The target was a bacterial polymerase nucleotidyl transferase domain-containing protein.

Target sequence: MGLPAFNADGDLPPGVYLVTLADALARFGRGSAQRQVVAGRLARIHGLAASTGRLARFVVFGSFVTAKPDPRDVDVVLLMDDGFDVTATADDVAAVFDHAEADARLGASVFWATRSGAFGGEQAMIEYWQTRRDGRLRGILEIVPEQS

Starting minibinder: GVYRVRLTLKELEERFGEPDILEDEDGKPVLQVNKKGKSRLFPVLTSVVEDEEITILVAEDKLEEFEN

This is the structural model for those sequences.
Amino acid sequence: MGLPAFNADGDLPPGVYLVTLADALARFGRGSAQRQVVAGRLARIHGLAASTGRLARFVVFGSFVTAKPDPRDVDVVLLMDDGFDVTATADDVAAVFDHAEADARLGASVFWATRSGAFGGEQAMIEYWQTRRDGRLRGILEIVPEQS
Amino acid sequence: GVYRVRLTLKELEERFGEPDILEDEDGKPVLQVNKKGKSRLFPVLTSVVEDEEITILVAEDKLEEFEN
């Protein structure tokens, strides 16, 4: 199923939309040169996290997944399997999981936890990122694997 | 069930490790604690992280993590 139209506020309607990376990039990585740049950052962040073999959930939120013409960066929250250990990863992969490094080196705002570290539970974590500053809910994306 | 829990940053640090105080794009505070290659996220309900006390959300099945 395709993604719905933006509502009057320029957001996706409330919900967590399960999409492939390719579908997310096709919908949101167009319309401006800035969106193409930010889409590249999303793809790189996803590839680095997935390369660990421990990526459990990959959620994209913020202005990139809205109607905003030129979002400045991409915002993600990652859940990693509880067996994941960032200290055992190569430097480029580890940068994804350091908020300051991801911002400086990868142009992304990254929040992450192991699944047991999603304090308050995964539902509360997802609801936190769906909530606009004014309290209204917005739609967000969860990137799921391509089916082979 | 989701519960609101009040604690100081010092209490959080003692229990979980030293937090990074981060903000999402909307300016909402998020605490992230990295320890031994693992990370915990604590979405904060208060709009400002004050010196002494914060309020976090705790799922019912996680309440046991606050018991000694």

All structures and effects on binding described here came from computational prediction, not from laboratory experiments.

In the first round, the K62R variant gave a large gain in predicted affinity. Lys62, in the binder's second helix, had donated a hydrogen bond to the backbone of the target's Ser116. Arginine kept that bond and also lay against the target's Phe119, an aromatic partner suited to its flat guanidinium group. Nearby, the binder's Leu57 formed a backbone hydrogen bond with the target's Gly120, although some contacts with Tyr128 and Trp112 of the target disappeared. A closer fit around the Phe119 loop may have supplied the gain. This variant became the incumbent.

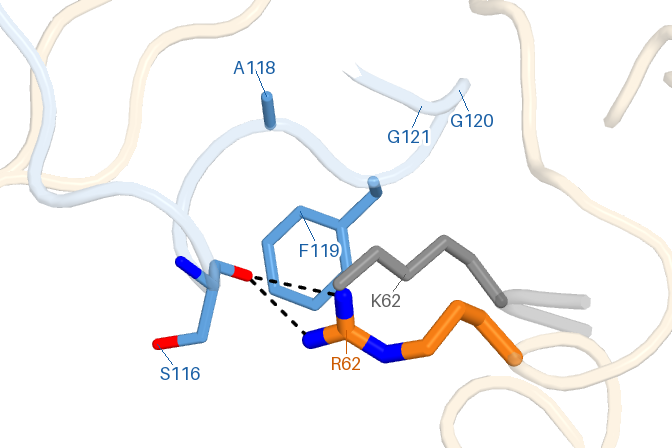
K62R beside the target's Ser116, Phe119 and Gly120, with the old side chain in gray, the new one in orange and target residues in blue. Only one of the repeated predictions is pictured each time, with dashes for its possible hydrogen bonds; the text follows the consensus of the predictions, so the two can differ.

The second round, E25P+K38G+R62L+F66V, was predicted to make the binder bind far worse. Proline at loop position 25 gave up glutamate's hydrogen bonds to the target's Ser63. Glycine in the fourth strand lost most of the contact Lys38 had made with the target's Thr114, and the adjacent backbone bond from the binder's Gly37 to the target's Val86 broke. Leu62 and Val66 still met the target's Phe119, but leucine had no donor for Ser116. The loss of scattered polar anchors was a plausible cause, though no single swap could be blamed.

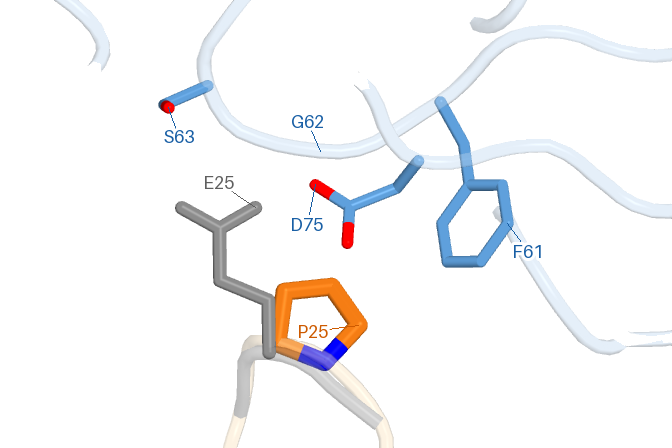
E25P with the target's Phe61, Gly62, Ser63 and Asp75.

In round three, the binder carrying L22D+K28S+K38I+S39T fell far short of the incumbent in predicted binding. No reliable placement on the target emerged, so only the former contacts offered clues. The binder's Leu22 had rested on the target's His99 and Phe111, a poor setting for a carboxylate, and its Lys28 had reached the backbone of the target's Thr131. The binder's Lys38 and Ser39 had both met the target's Thr114, with the serine also bonded to the backbone of Trp112. Side chains that branch close to the main chain may have been awkward in this closely paired strand.

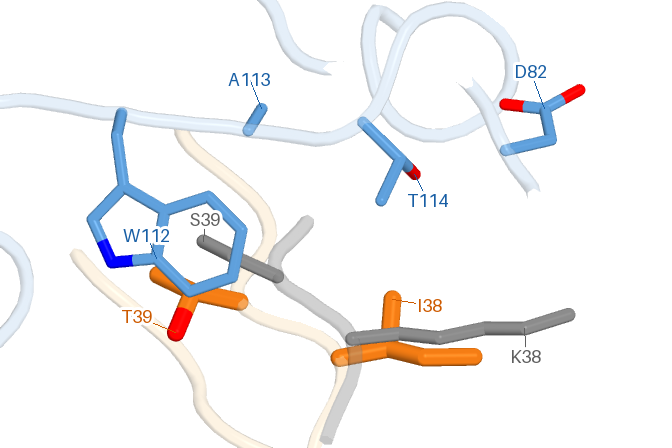
S39T and K38I near the target's Asp82, Trp112, Ala113 and Thr114.

Once E65H was introduced in round four, the modelled interaction weakened. Glu65, in the binder's second helix, had only grazed the target's Phe119, whereas histidine settled against it. Backbone bonds to the target's Tyr128 and packing on its Trp112 also returned. These apparently favorable contacts did not explain the decline.

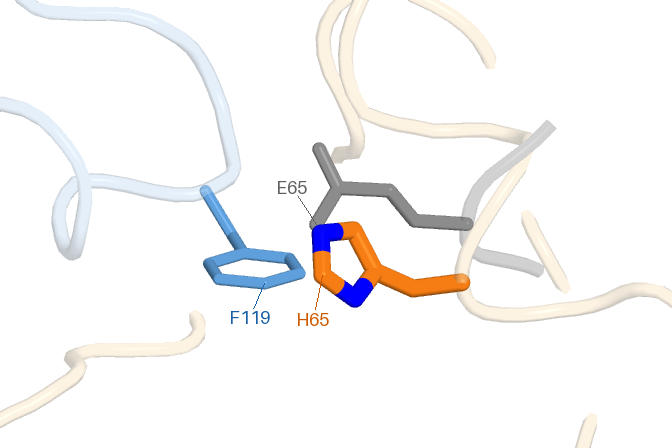
E65H next to the target's Phe119.

With R40H+E65H in round five, binding was again expected to be poorer. Histidine at position 40, in the binder's fourth strand, touched the target's Gly117 and Phe119 just as arginine had. His65 again met Phe119, and the binder's Arg62 gained a bond to the backbone of the target's Ala118. The second histidine evidently failed to rescue the first, for reasons the contacts left unclear.

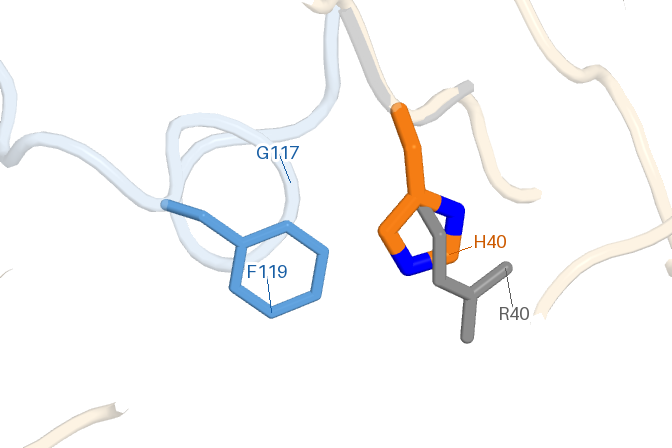
R40H beside the target's Gly117 and Phe119.

The D26W+P43L form, in round six, was predicted to grip the target more tightly. At binder loop position 26, tryptophan traded aspartate's salt bridge with the target's Arg138 for packing against Arg132, Arg133 and Arg138, and its backbone bonded to Arg133. The binder's Glu25 took over the salt bridge while loosening its hold on the target's Ser63. In the fourth strand, Leu43 kept proline's contacts with the target's Met125 and Tyr128 and extended to Ala124. Either an indole among arginines or a fuller hydrophobic contact could have helped. Both swaps passed into the new incumbent.

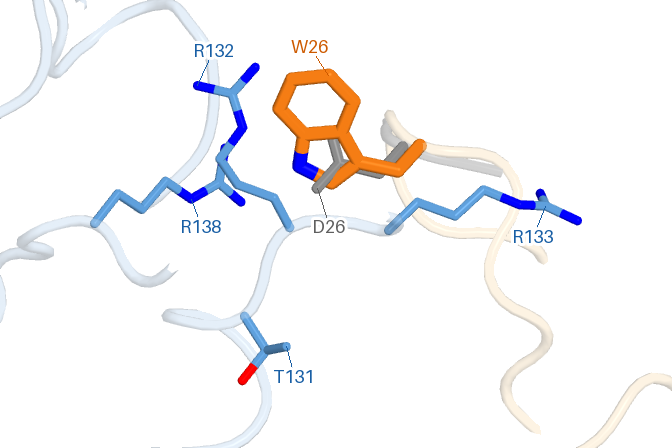
D26W among the target's Thr131, Arg132, Arg133 and Arg138.

Round seven, the W26D variant, left predicted affinity about level. The restored aspartate still lay against the target's Arg132 and Arg133, and it reclaimed the Arg138 salt bridge from the binder's Glu25. This basic patch seemed equally content with an aromatic ring or a complementary charge. Because the variant retained Leu43, the comparison pointed to P43L as the source of the preceding gain. The incumbent, with Trp26, stayed in place.

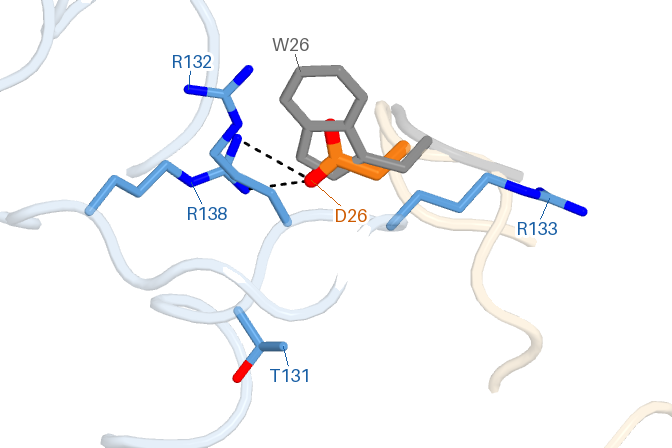
W26D with the target's Thr131, Arg132, Arg133 and Arg138.

In round eight, Q32I+K38I made computed binding much worse. Gln32, in the binder's third strand, had bonded to the backbone of the target's Trp112. The binder's Lys38 had reached the backbones of the target's Asp82 and Phe84 while lying along Phe84 and Thr114. Isoleucine could make none of these side-chain hydrogen bonds and scarcely reached the target from either position. The binder's Gly37 also lost its bond to the target's Val86, and its Leu41 came away from Phe111 and Trp112. Exposed backbone groups here appeared to need long polar partners.

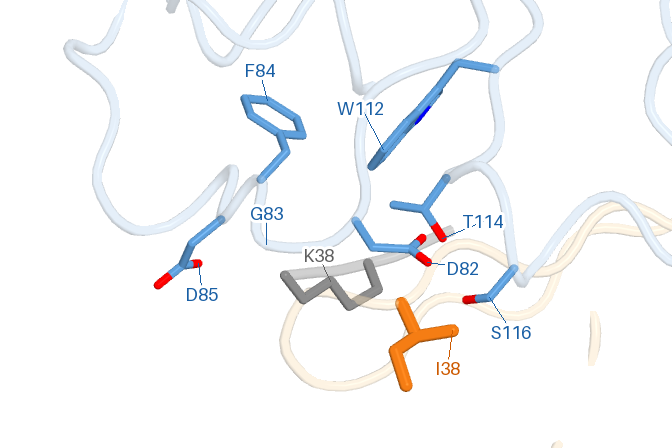
K38I near the target's Asp82, Phe84, Trp112 and Thr114.

The binder of round nine, carrying W26D+K36D+R62K+E65H, outperformed the incumbent in predicted binding. Asp26 recovered its salt bridge with the target's Arg138, while loop position 36 only brushed the target's Asp85 as either lysine or aspartate. Lys62 held the Ser116 bond and now contacted the target's Phe119, as arginine had, and His65 joined it there. The binder's Leu41 gained a backbone bond with Phe119. No swap could be credited alone, and the result suggested that context mattered, since E65H had earlier been unfavorable and R62K undid an earlier gain. All four swaps were carried forward with Leu43.

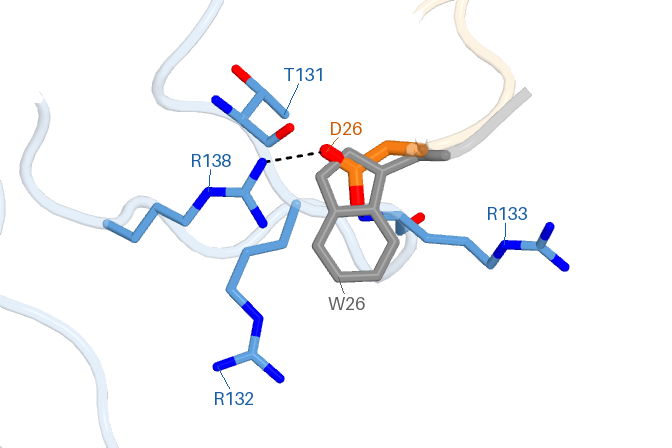
W26D facing the target's Arg132, Arg133 and Arg138.

Once K38Q+L43P was introduced in round ten, the predicted interaction weakened sharply. Glutamine at binder position 38 kept the bond to the target's Asp82 but lost both the bond and the packing to Phe84, and the binder's Ser39 lost a bond to the target's Thr114. Proline at position 43 touched the target's Met125 and Tyr128 but no longer Ala124. Undoing the helpful leucine probably contributed, and a shorter, neutral donor may have been an incomplete substitute for lysine.

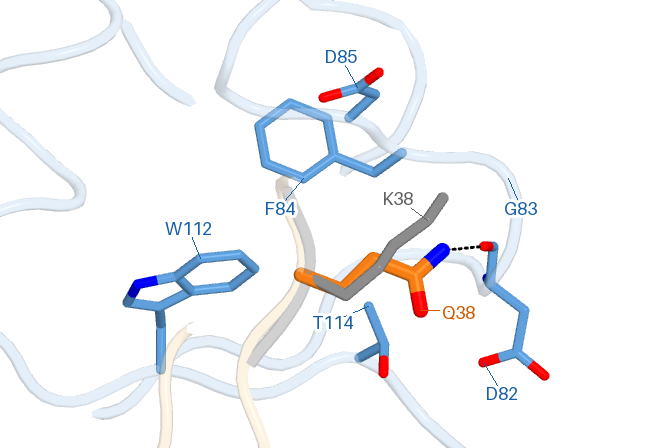
K38Q with the target's Asp82, Phe84 and Thr114.

With D24M+K38A+L41A+A59I in round eleven, binding was expected to be far poorer, and the complex could not be modelled with confidence. Alanine removed both the reach of Lys38 and the bulk of Leu41, which had nestled against the target's Phe111, Trp112 and Met125. The binder's Asp24 had lain by the target's Phe61, Phe111 and Trp129, and its Ala59 had made a backbone bond with Phe119. Hollowing out the fourth strand while enlarging these other residues could have spoiled the fit in several ways.

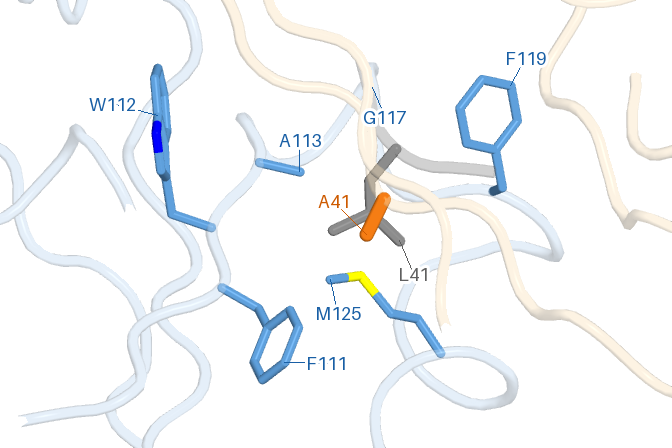
L41A amid the target's Phe111, Trp112, Phe119 and Met125.

The L22G form of round twelve held the target less tightly in the prediction. Leucine in the binder's second strand had covered the target's His99 and Phe111. Glycine left His99 and hardly met Phe111, and the binder's Asp24 lost contact with Phe111 as well. This isolated swap suggested that the aromatic patch needed hydrophobic cover, although glycine may also have loosened the strand.

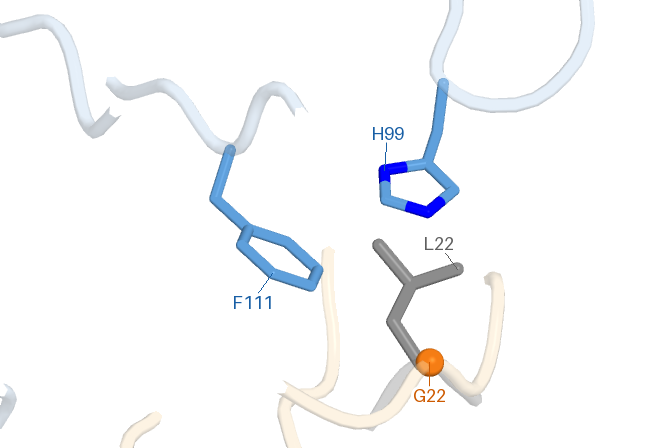
L22G opposite the target's His99 and Phe111.

Round thirteen, the E25D+V30I+D36N+R40E variant, gave roughly unchanged predicted affinity. The binder's Asp25 lost the bond to the target's Ser63 and remained near the like-charged Asp75, but formed a salt bridge with Arg138, while the binder's Asp26 switched to the target's Arg132. Ile30, in the third strand, added the target's Tyr128 to valine's contacts with Phe111 and Trp129. Asn36 stayed peripheral, and Glu40 kept arginine's contacts despite the reversed charge. These positions seemed tolerant, though opposing effects could have cancelled. The incumbent was retained.

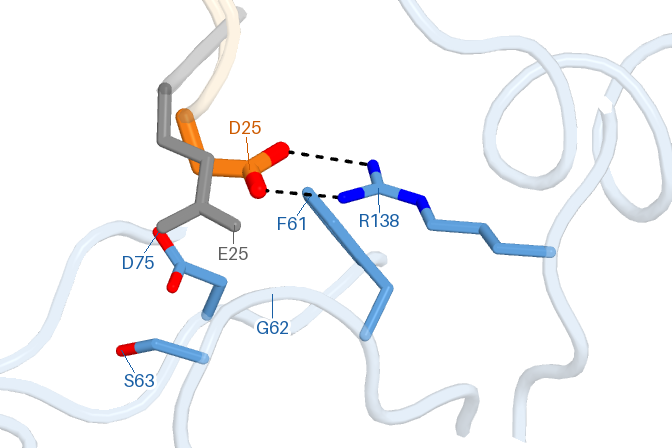
E25D near the target's Phe61, Ser63, Asp75 and Arg138.

In round fourteen, G37W+L57Y was predicted to make the binder bind much worse, and no dependable bound arrangement was found. The binder's loop residue Gly37 had approached the target's Val86 backbone to backbone, while Leu57, in the fifth strand, had lightly touched the target's Phe119, Gly120 and Ala124. Tryptophan may have blocked that close approach or strained a turn suited to glycine, but crowding by tyrosine could not be excluded.

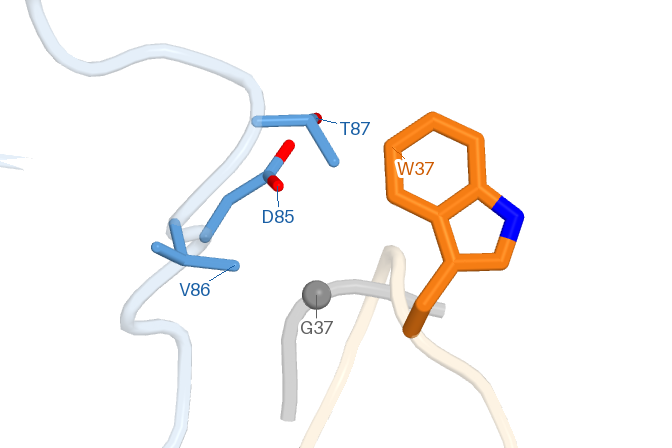
G37W beside the target's Asp85, Val86 and Thr87.

In round fifteen, the binder bearing P29Q+Q32K+N34W+S39H trailed the incumbent by a wide margin in computed binding, again without a trustworthy model of the complex. In the third strand, Pro29 had bonded through its backbone to the target's Tyr128, Gln32 had bonded to the target's Trp112, and Asn34 had skimmed that same residue. Histidine may have been too large for the space Ser39 occupied between the target's Trp112 and Thr114, though the other swaps clouded that reading.

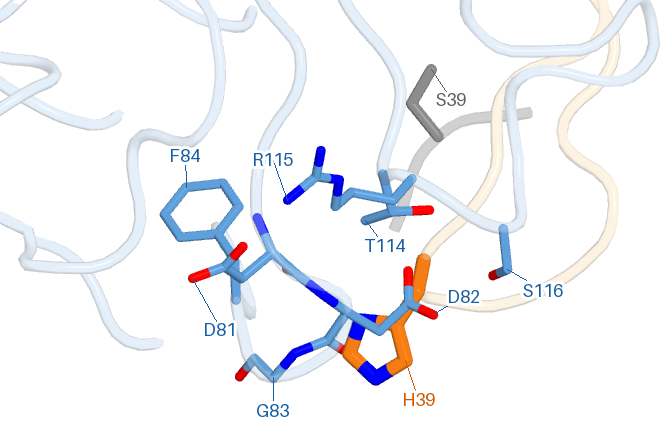
S39H, with the variant laid onto the earlier design's pose, near the target's Asp82, Phe84, Thr114 and Ser116.

Once E25K+K28R+L57V+F66Y was introduced in round sixteen, the modelled interaction became far weaker. The binder's Lys25 replaced an unfavorable approach to the target's Asp75 with salt bridges to Asp73 and Asp75, but gave up the Ser63 bond. Arg28 bonded to the backbones of the target's Tyr128 and Thr131, Val57 met its Gly120, and Tyr66 stayed on its Phe119. However, the binder's Pro29 and Val44 lost their backbone bonds to Tyr128, and its Leu43 left the target's Ala124. Disturbance around Tyr128 may have outweighed the better charge pairing, though the contacts did not identify the responsible swap.

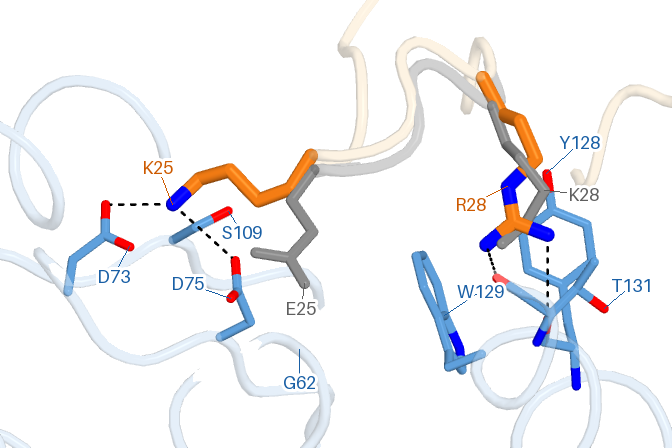
E25K and K28R with the target's Asp73, Asp75, Tyr128 and Thr131.

The best design overall was that of round nine, which differed from the start by K36D+P43L+E65H. It had a confidently modelled interface and was predicted to bind far better than the starting binder.

Final sequence: GVYRVRLTLKELEERFGEPDILEDEDGKPVLQVNKDGKSRLFLVLTSVVEDEEITILVAEDKLEHFEN

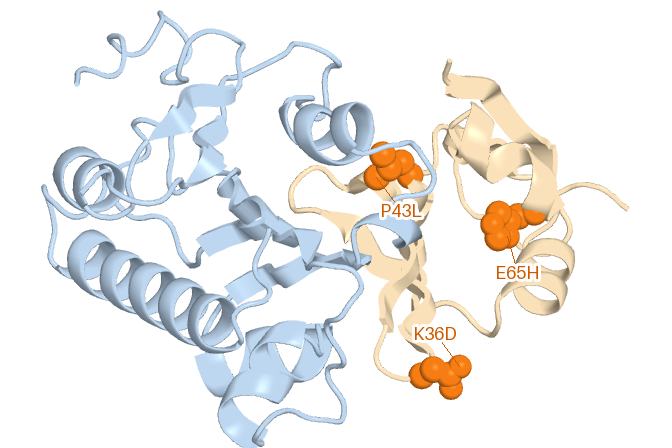
The final complex, with the target in pale blue, the binder in pale orange and side chains that differ from the start as orange spheres.

Taken together, the predictions favored a binder whose fourth strand and preceding loop lay close against the target's backbone. That meant glycine at binder position 37, a small polar serine at 39, and long hydrogen-bond donors at 38 and 32. Every variant that replaced Lys38 fared far worse, although it was never changed alone. Hydrophobic side chains suited binder positions 22, 30, 41 and 43, covering the target's Phe111, Met125, Tyr128 and neighboring residues, with the clearest evidence for leucine at 22 and 43. The target's Phe119 was surrounded by the binder's Phe16, Phe42, His65 and Phe66, together with a lysine or arginine at 62 that also bonded to Ser116. The target's arginine patch accepted either aspartate or tryptophan at binder position 26, and positions 36 and 40 appeared permissive.

The predictions argued against stripping hydrophobic cover, replacing backbone-binding donors with nonpolar groups, and adding bulk where the two main chains met. An extra ring contact or salt bridge did not by itself ensure better predicted binding.